# Reading a nanobody interface with a Pseudomonas carrier domain

The target is a carrier domain-containing protein from Pseudomonas, possibly just one domain of it. The binder is a nanobody (VHH).

Target sequence: MGLSVVEISVEAKVAYILSEYLGVSCKLESCLRIVEDLNVDSMGVVEIVVLIGEEFDIEVPPDQVARWRSVMDIINTVQDVLRR

Starting nanobody: QVQLQESGGGLVQAGGSLRLSCAASGRTDSINDMGWFRKAPGKEREFVAAIKWSSGSTYYADSVKGRFAFSRDNAKNTVYLQMNSLKPEDTAVYYCVAASPDRDPSGNPPFGVYWGQGTQVTVSS

The target's site includes helix residues Val35, Ser42, Met43, Val45, Val46, Glu47, Val49, Val50, Glu54, Val65 and Ala66, with Asp41, Trp68 and Arg69 in loops. Numbering runs sequentially along each chain, without an antibody scheme.

All structures and outcomes here come from computation, not experiment. Each mutant is built on the best design so far and compared with it.

## 1. D33Q + P110V + V113I

What happens when the binder's CDR1 and CDR3 loops change together?

Prediction: The combination is strongly beneficial and is carried forward. Binder Asp33 sits near the target's Asp41, which has the same charge, whereas Gln33 hydrogen-bonds to it. Val110 only grazes the target, and Ile113 keeps the contact with target Val46. Relief of repulsion is plausible, but no single change can take the credit.

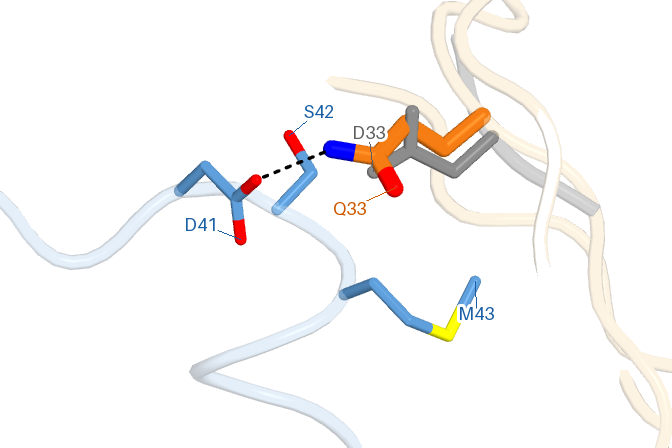
D33Q is shown with the old side chain in gray, the new one in orange, and target Asp41, Ser42 and Met43 in blue. Throughout, dashed lines are the polar contacts of just the one model drawn; a bond that most other predictions lack is treated as absent in the text.

## 2. Q33S

Can a small hydroxyl side chain serve at binder position 33?

Prediction: Q33S is highly deleterious. The mutant cannot be placed reliably on the target, so its contacts are unknown. Serine may be too short to reproduce glutamine's hydrogen bond to target Asp41 and its fit against Ser42 and Met43.

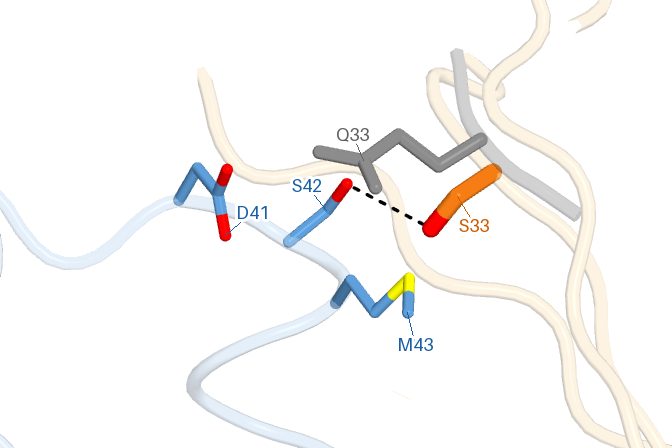
Q33S is shown beside target Asp41, Ser42 and Met43.

## 3. Q33N

What about a shorter amide in the same place?

Prediction: Q33N weakens the modelled interaction. Binder Asn33 hydrogen-bonds to target Asp41 and Ser42 and still touches Met43, so the contacts do not explain the decline. Glutamine's extra length may allow better geometry. Gln33 stays.

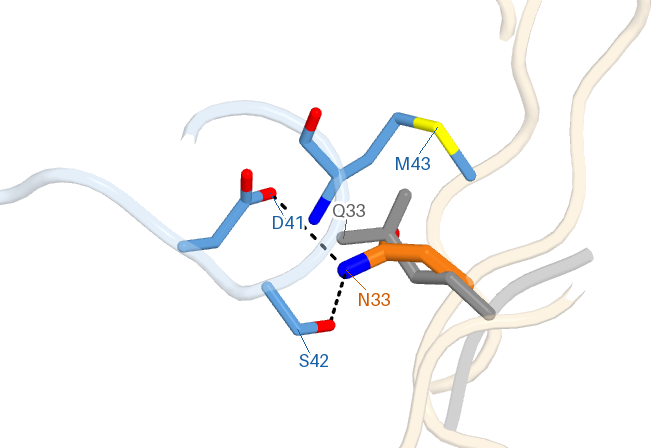
Q33N is shown with target Asp41, Ser42 and Met43.

## 4. V97A

How does the binder respond to trimming the base of CDR3?

Prediction: V97A is neutral and is not kept. Binder Val97 rests against target Met43 and Val46, while alanine only brushes Met43. New hydrogen bonds from binder Gln33 to the target backbone may offset the lost packing.

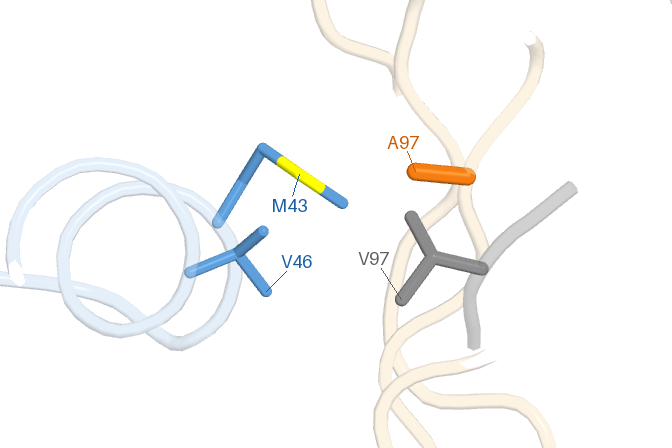
V97A is shown near target Met43 and Val46.

## 5. A50Q

What does a longer, polar residue do at this CDR2 position?

Prediction: A50Q is harmful, so Ala50 remains. Both side chains touch target Met43, but other contacts shift, and binder Asn32 and Phe111 lose their interactions with target Ser42. Glutamine may crowd a hydrophobic spot that suits a methyl group.

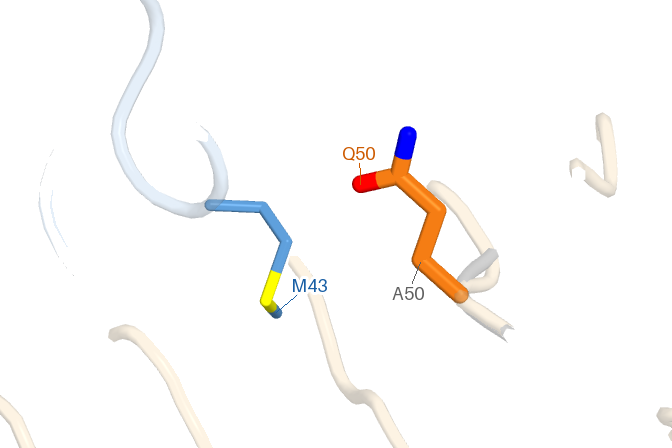
A50Q is shown next to target Met43.

## 6. V97T + A99M + I113M

How do a threonine and two methionines fare in CDR3?

Prediction: The modelled interaction gets much weaker, and no dependable bound structure emerges. The original binder residues lie against target Ser42, Met43 and Val46. Added polarity or longer side chains could disturb that fit, but their effects cannot be separated.

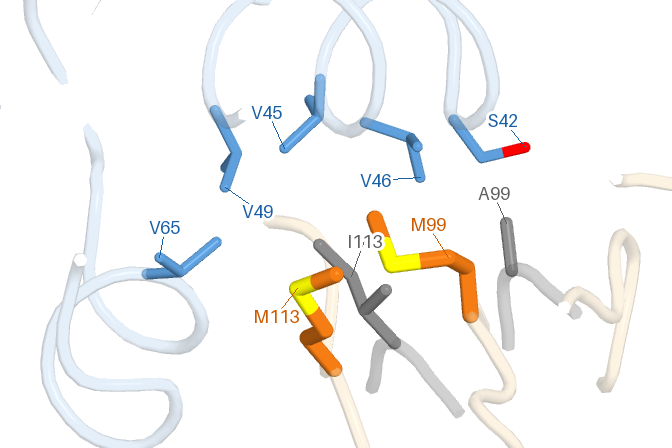
A99M and I113M are shown with target Ser42, Val45, Val46, Val49 and Val65.

## 7. F111Y

What follows from adding a hydroxyl to this CDR3 ring?

Prediction: F111Y is deleterious and is dropped. Binder Tyr111 keeps the contacts with target Val45 and Ala66, including the backbone hydrogen bond to Ala66, but trades Ser42 for Val35. Its hydroxyl shows no hydrogen bond to the target and may be poorly accommodated among the valines.

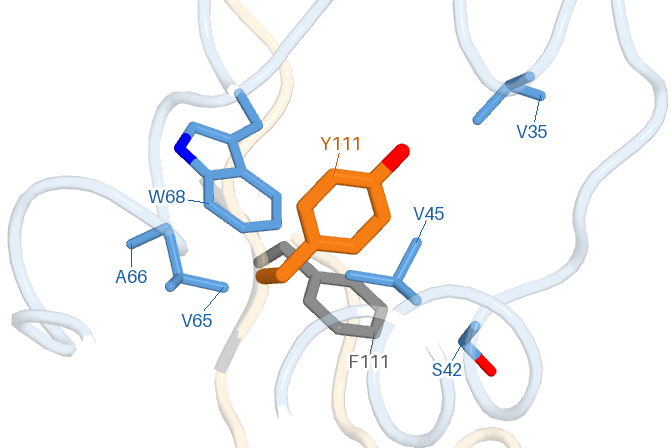
F111Y is shown among target Val35, Ser42, Val45, Val65, Ala66 and Trp68.

## 8. F111H

How does a smaller, nitrogen-containing ring compare?

Prediction: F111H makes the modelled interaction much stronger and joins the best design so far. Binder His111 retains the contacts with target Val45 and Ala66, and now both touches Trp68 and hydrogen-bonds to its backbone. Binder Gln33 also gains a hydrogen bond to target Ser42. Histidine seems to combine ring packing with a well-placed polar atom.

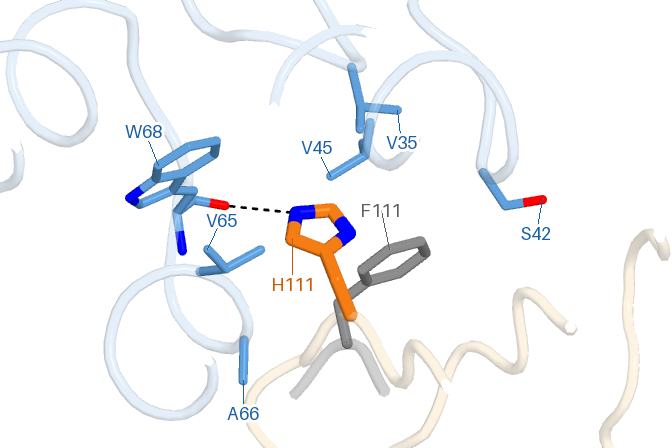
F111H is shown among target Val35, Ser42, Val45, Val65, Ala66 and Trp68.

## 9. G112D

Does a negative charge matter at the next CDR3 position?

Prediction: G112D is harmless but is not adopted. Binder Gly112 has no consistent contact with the target, and aspartate only skims Ala66. The charge probably lies too far out to matter.

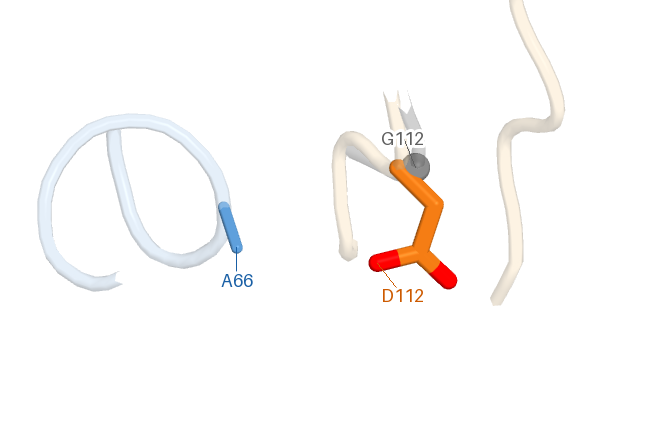
G112D is shown near target Ala66.

## 10. N32D

What happens when an amide in CDR1 becomes an acid?

Prediction: N32D is helpful and is carried forward. Binder Asn32 and Asp32 both touch target Ser42 and hydrogen-bond to it, so the contacts alone do not account for the gain. A carboxylate may be the better hydrogen-bond acceptor here.

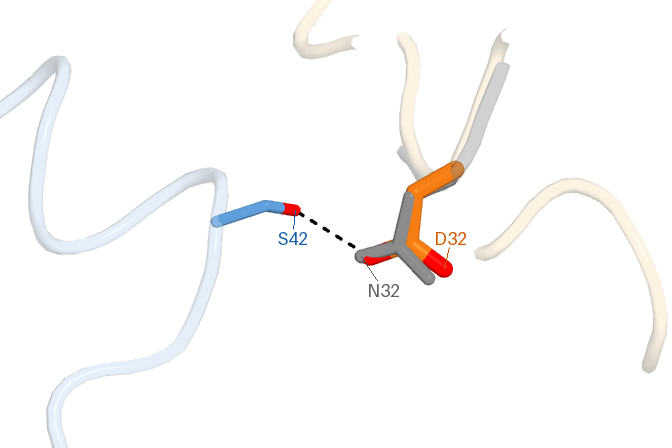
N32D is shown beside target Ser42.

## 11. Y59H

What is the effect of exchanging rings in CDR2?

Prediction: Y59H leaves the modelled interaction about the same, and Tyr59 stays. The binder's tyrosine only brushes target Asp41 and Met43, and histidine makes no lasting contact. There is apparently little to lose here.

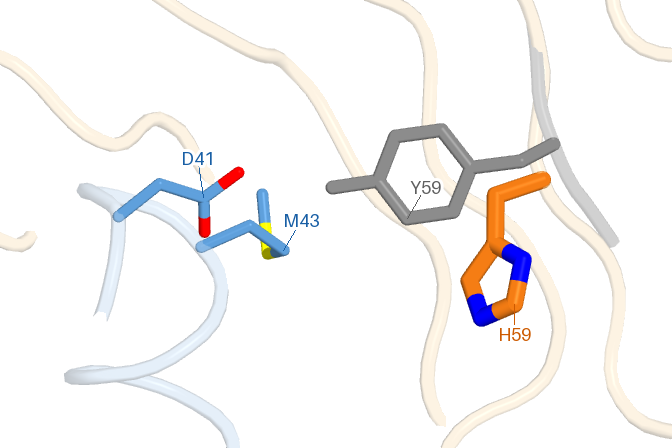
Y59H is shown with target Asp41 and Met43.

## 12. Y59F + P101A + P109L

What if that tyrosine loses its hydroxyl while two CDR3 prolines are replaced?

Prediction: The set is neutral and is not kept. Binder Phe59 makes no regular contact, and Ala101 loses proline's contact with target Ser42. Meanwhile, the backbone of binder Leu109 hydrogen-bonds to target Arg69. These gains and losses may cancel.

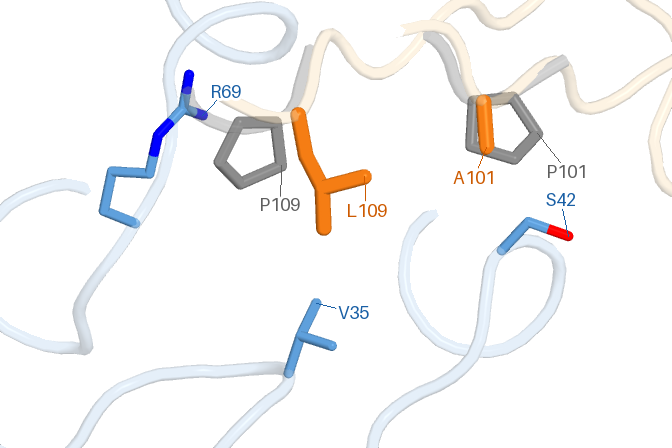
P109L and P101A are shown with target Val35, Ser42 and Arg69.

## 13. P101I + D102T + H111F

How does a more hydrophobic CDR3 perform?

Prediction: This mutant is neutral, and the best design so far stands. Binder Phe111 lacks histidine's hydrogen bond to target Trp68 but reaches Ile34, Val35 and Val65. Binder Ile101 adds contact with target Asp41, while position 102 still has no stable partner. The wider packing, and a new salt bridge from binder Arg103 to target Glu36, may compensate for giving up histidine.

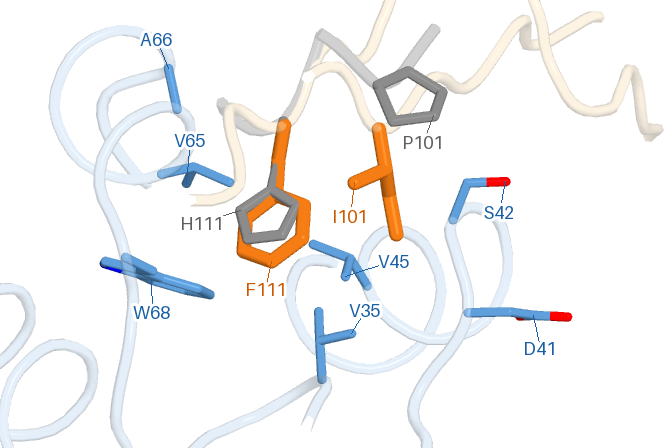
H111F and P101I are shown with target Val35, Asp41, Ser42, Val45, Val65, Ala66 and Trp68.

## 14. Q33E + H111F + I113F

What comes of pairing an acid in CDR1 with two phenylalanines in CDR3?

Prediction: Together they are very harmful. Binder Glu33 puts negative charge near target Asp41 and loses glutamine's hydrogen bonds to Asp41 and Ser42. Binder Phe111 gives up the Trp68 interactions, while Phe113 extends to target Val65. Repulsion is a likely contributor, although binder Lys52 gains a salt bridge to Asp41 and Q33E is not tested alone.

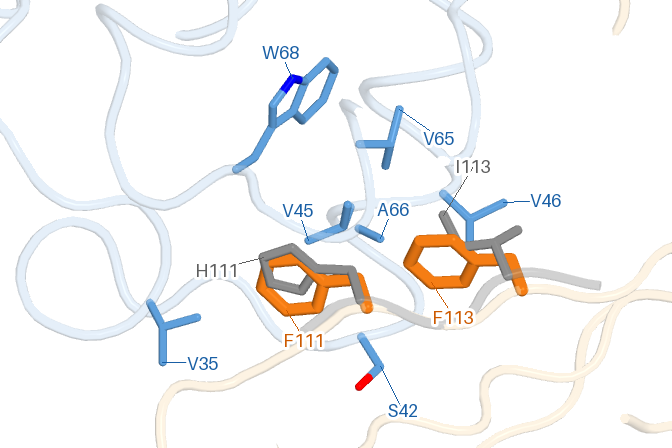
H111F and I113F are shown with target Val35, Ser42, Val45, Val46, Val65, Ala66 and Trp68.

## 15. H111M

Can a flexible side chain stand in for the ring?

Prediction: H111M weakens the modelled interaction greatly, so His111 stays. Binder Met111 touches target Ser42 and Val65 instead of Val45, Ala66 and Trp68, and the hydrogen bonds to the Ala66 and Trp68 backbones disappear. Every ring tried here keeps the Ala66 bond, suggesting that a ring helps position the loop.

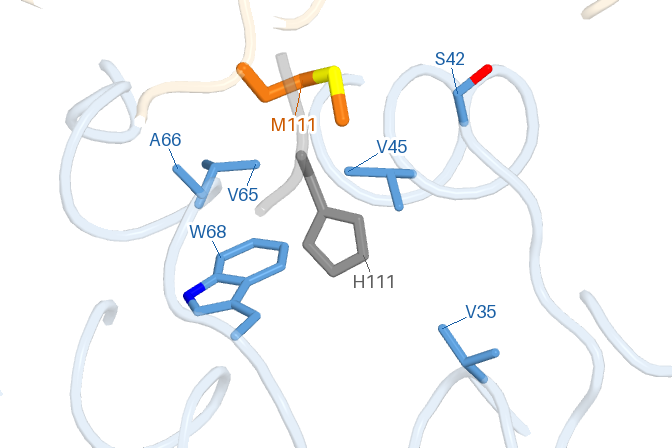
H111M is shown among target Val35, Ser42, Val45, Val65, Ala66 and Trp68.

## 16. D32L

How does a nonpolar residue of similar shape do at binder position 32?

Prediction: D32L is strongly deleterious and is rejected. Leucine still touches target Ser42 but cannot hydrogen-bond through its side chain, as aspartate and asparagine do. Binder Pro101 also loses contact with Ser42. This spot appears to need a polar partner.

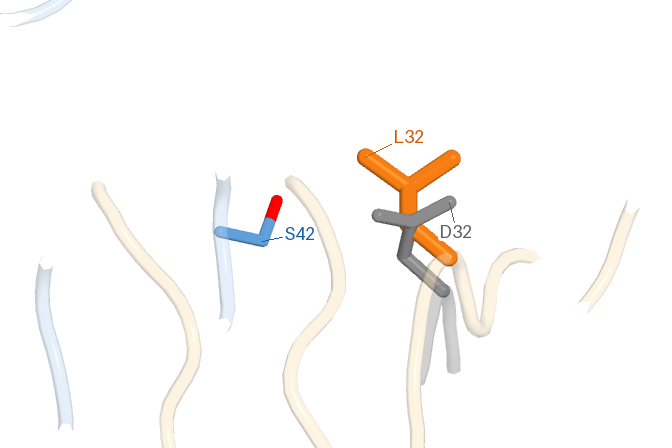
D32L is shown beside target Ser42.

## What this target wants from a binder

The best design overall carries N32D + D33Q + P110V + F111H + V113I, and is predicted with a confident interface to bind much better than the starting nanobody.

Final nanobody: QVQLQESGGGLVQAGGSLRLSCAASGRTDSIDQMGWFRKAPGKEREFVAAIKWSSGSTYYADSVKGRFAFSRDNAKNTVYLQMNSLKPEDTAVYYCVAASPDRDPSGNPVHGIYWGQGTQVTVSS

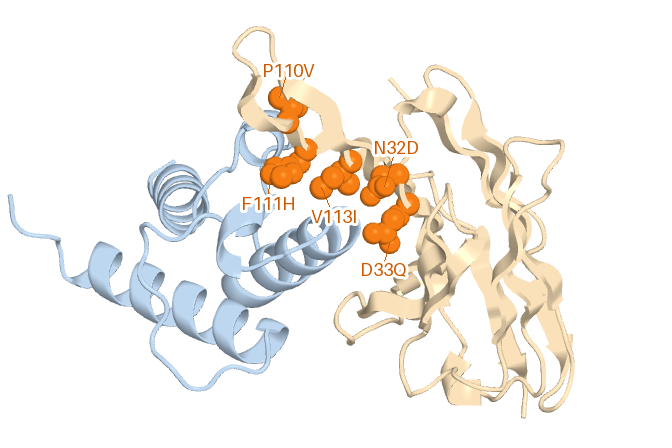
The whole final complex is shown with the target in pale blue, the binder in pale orange, and side chains that differ from the start as orange spheres.

Around target Asp41 and Ser42, the predictions favor specific hydrogen-bonding partners: aspartate at binder position 32 and glutamine at 33. At binder position 111 they favor histidine, whose ring fits against target Val45, Ala66 and Trp68 while bonding to the Trp68 backbone. Phenylalanine holds level there only alongside certain other changes.

Target Met43, Val45, Val46 and Val50 form a hydrophobic surface, covered by binder Ala50, Val97, Ala99 and Ile113 and by framework Phe37 and Trp115. The predictions favor keeping this cover nonpolar, with small residues at 50 and probably 99. Binder positions 59 and 112 appear to matter little.

The modelled results argue against leucine at binder position 32, shorter side chains at 33, glutamine at 50, and tyrosine or methionine at 111. An acid at 33, close to target Asp41, also looks unfavorable, though that evidence comes only from combined changes.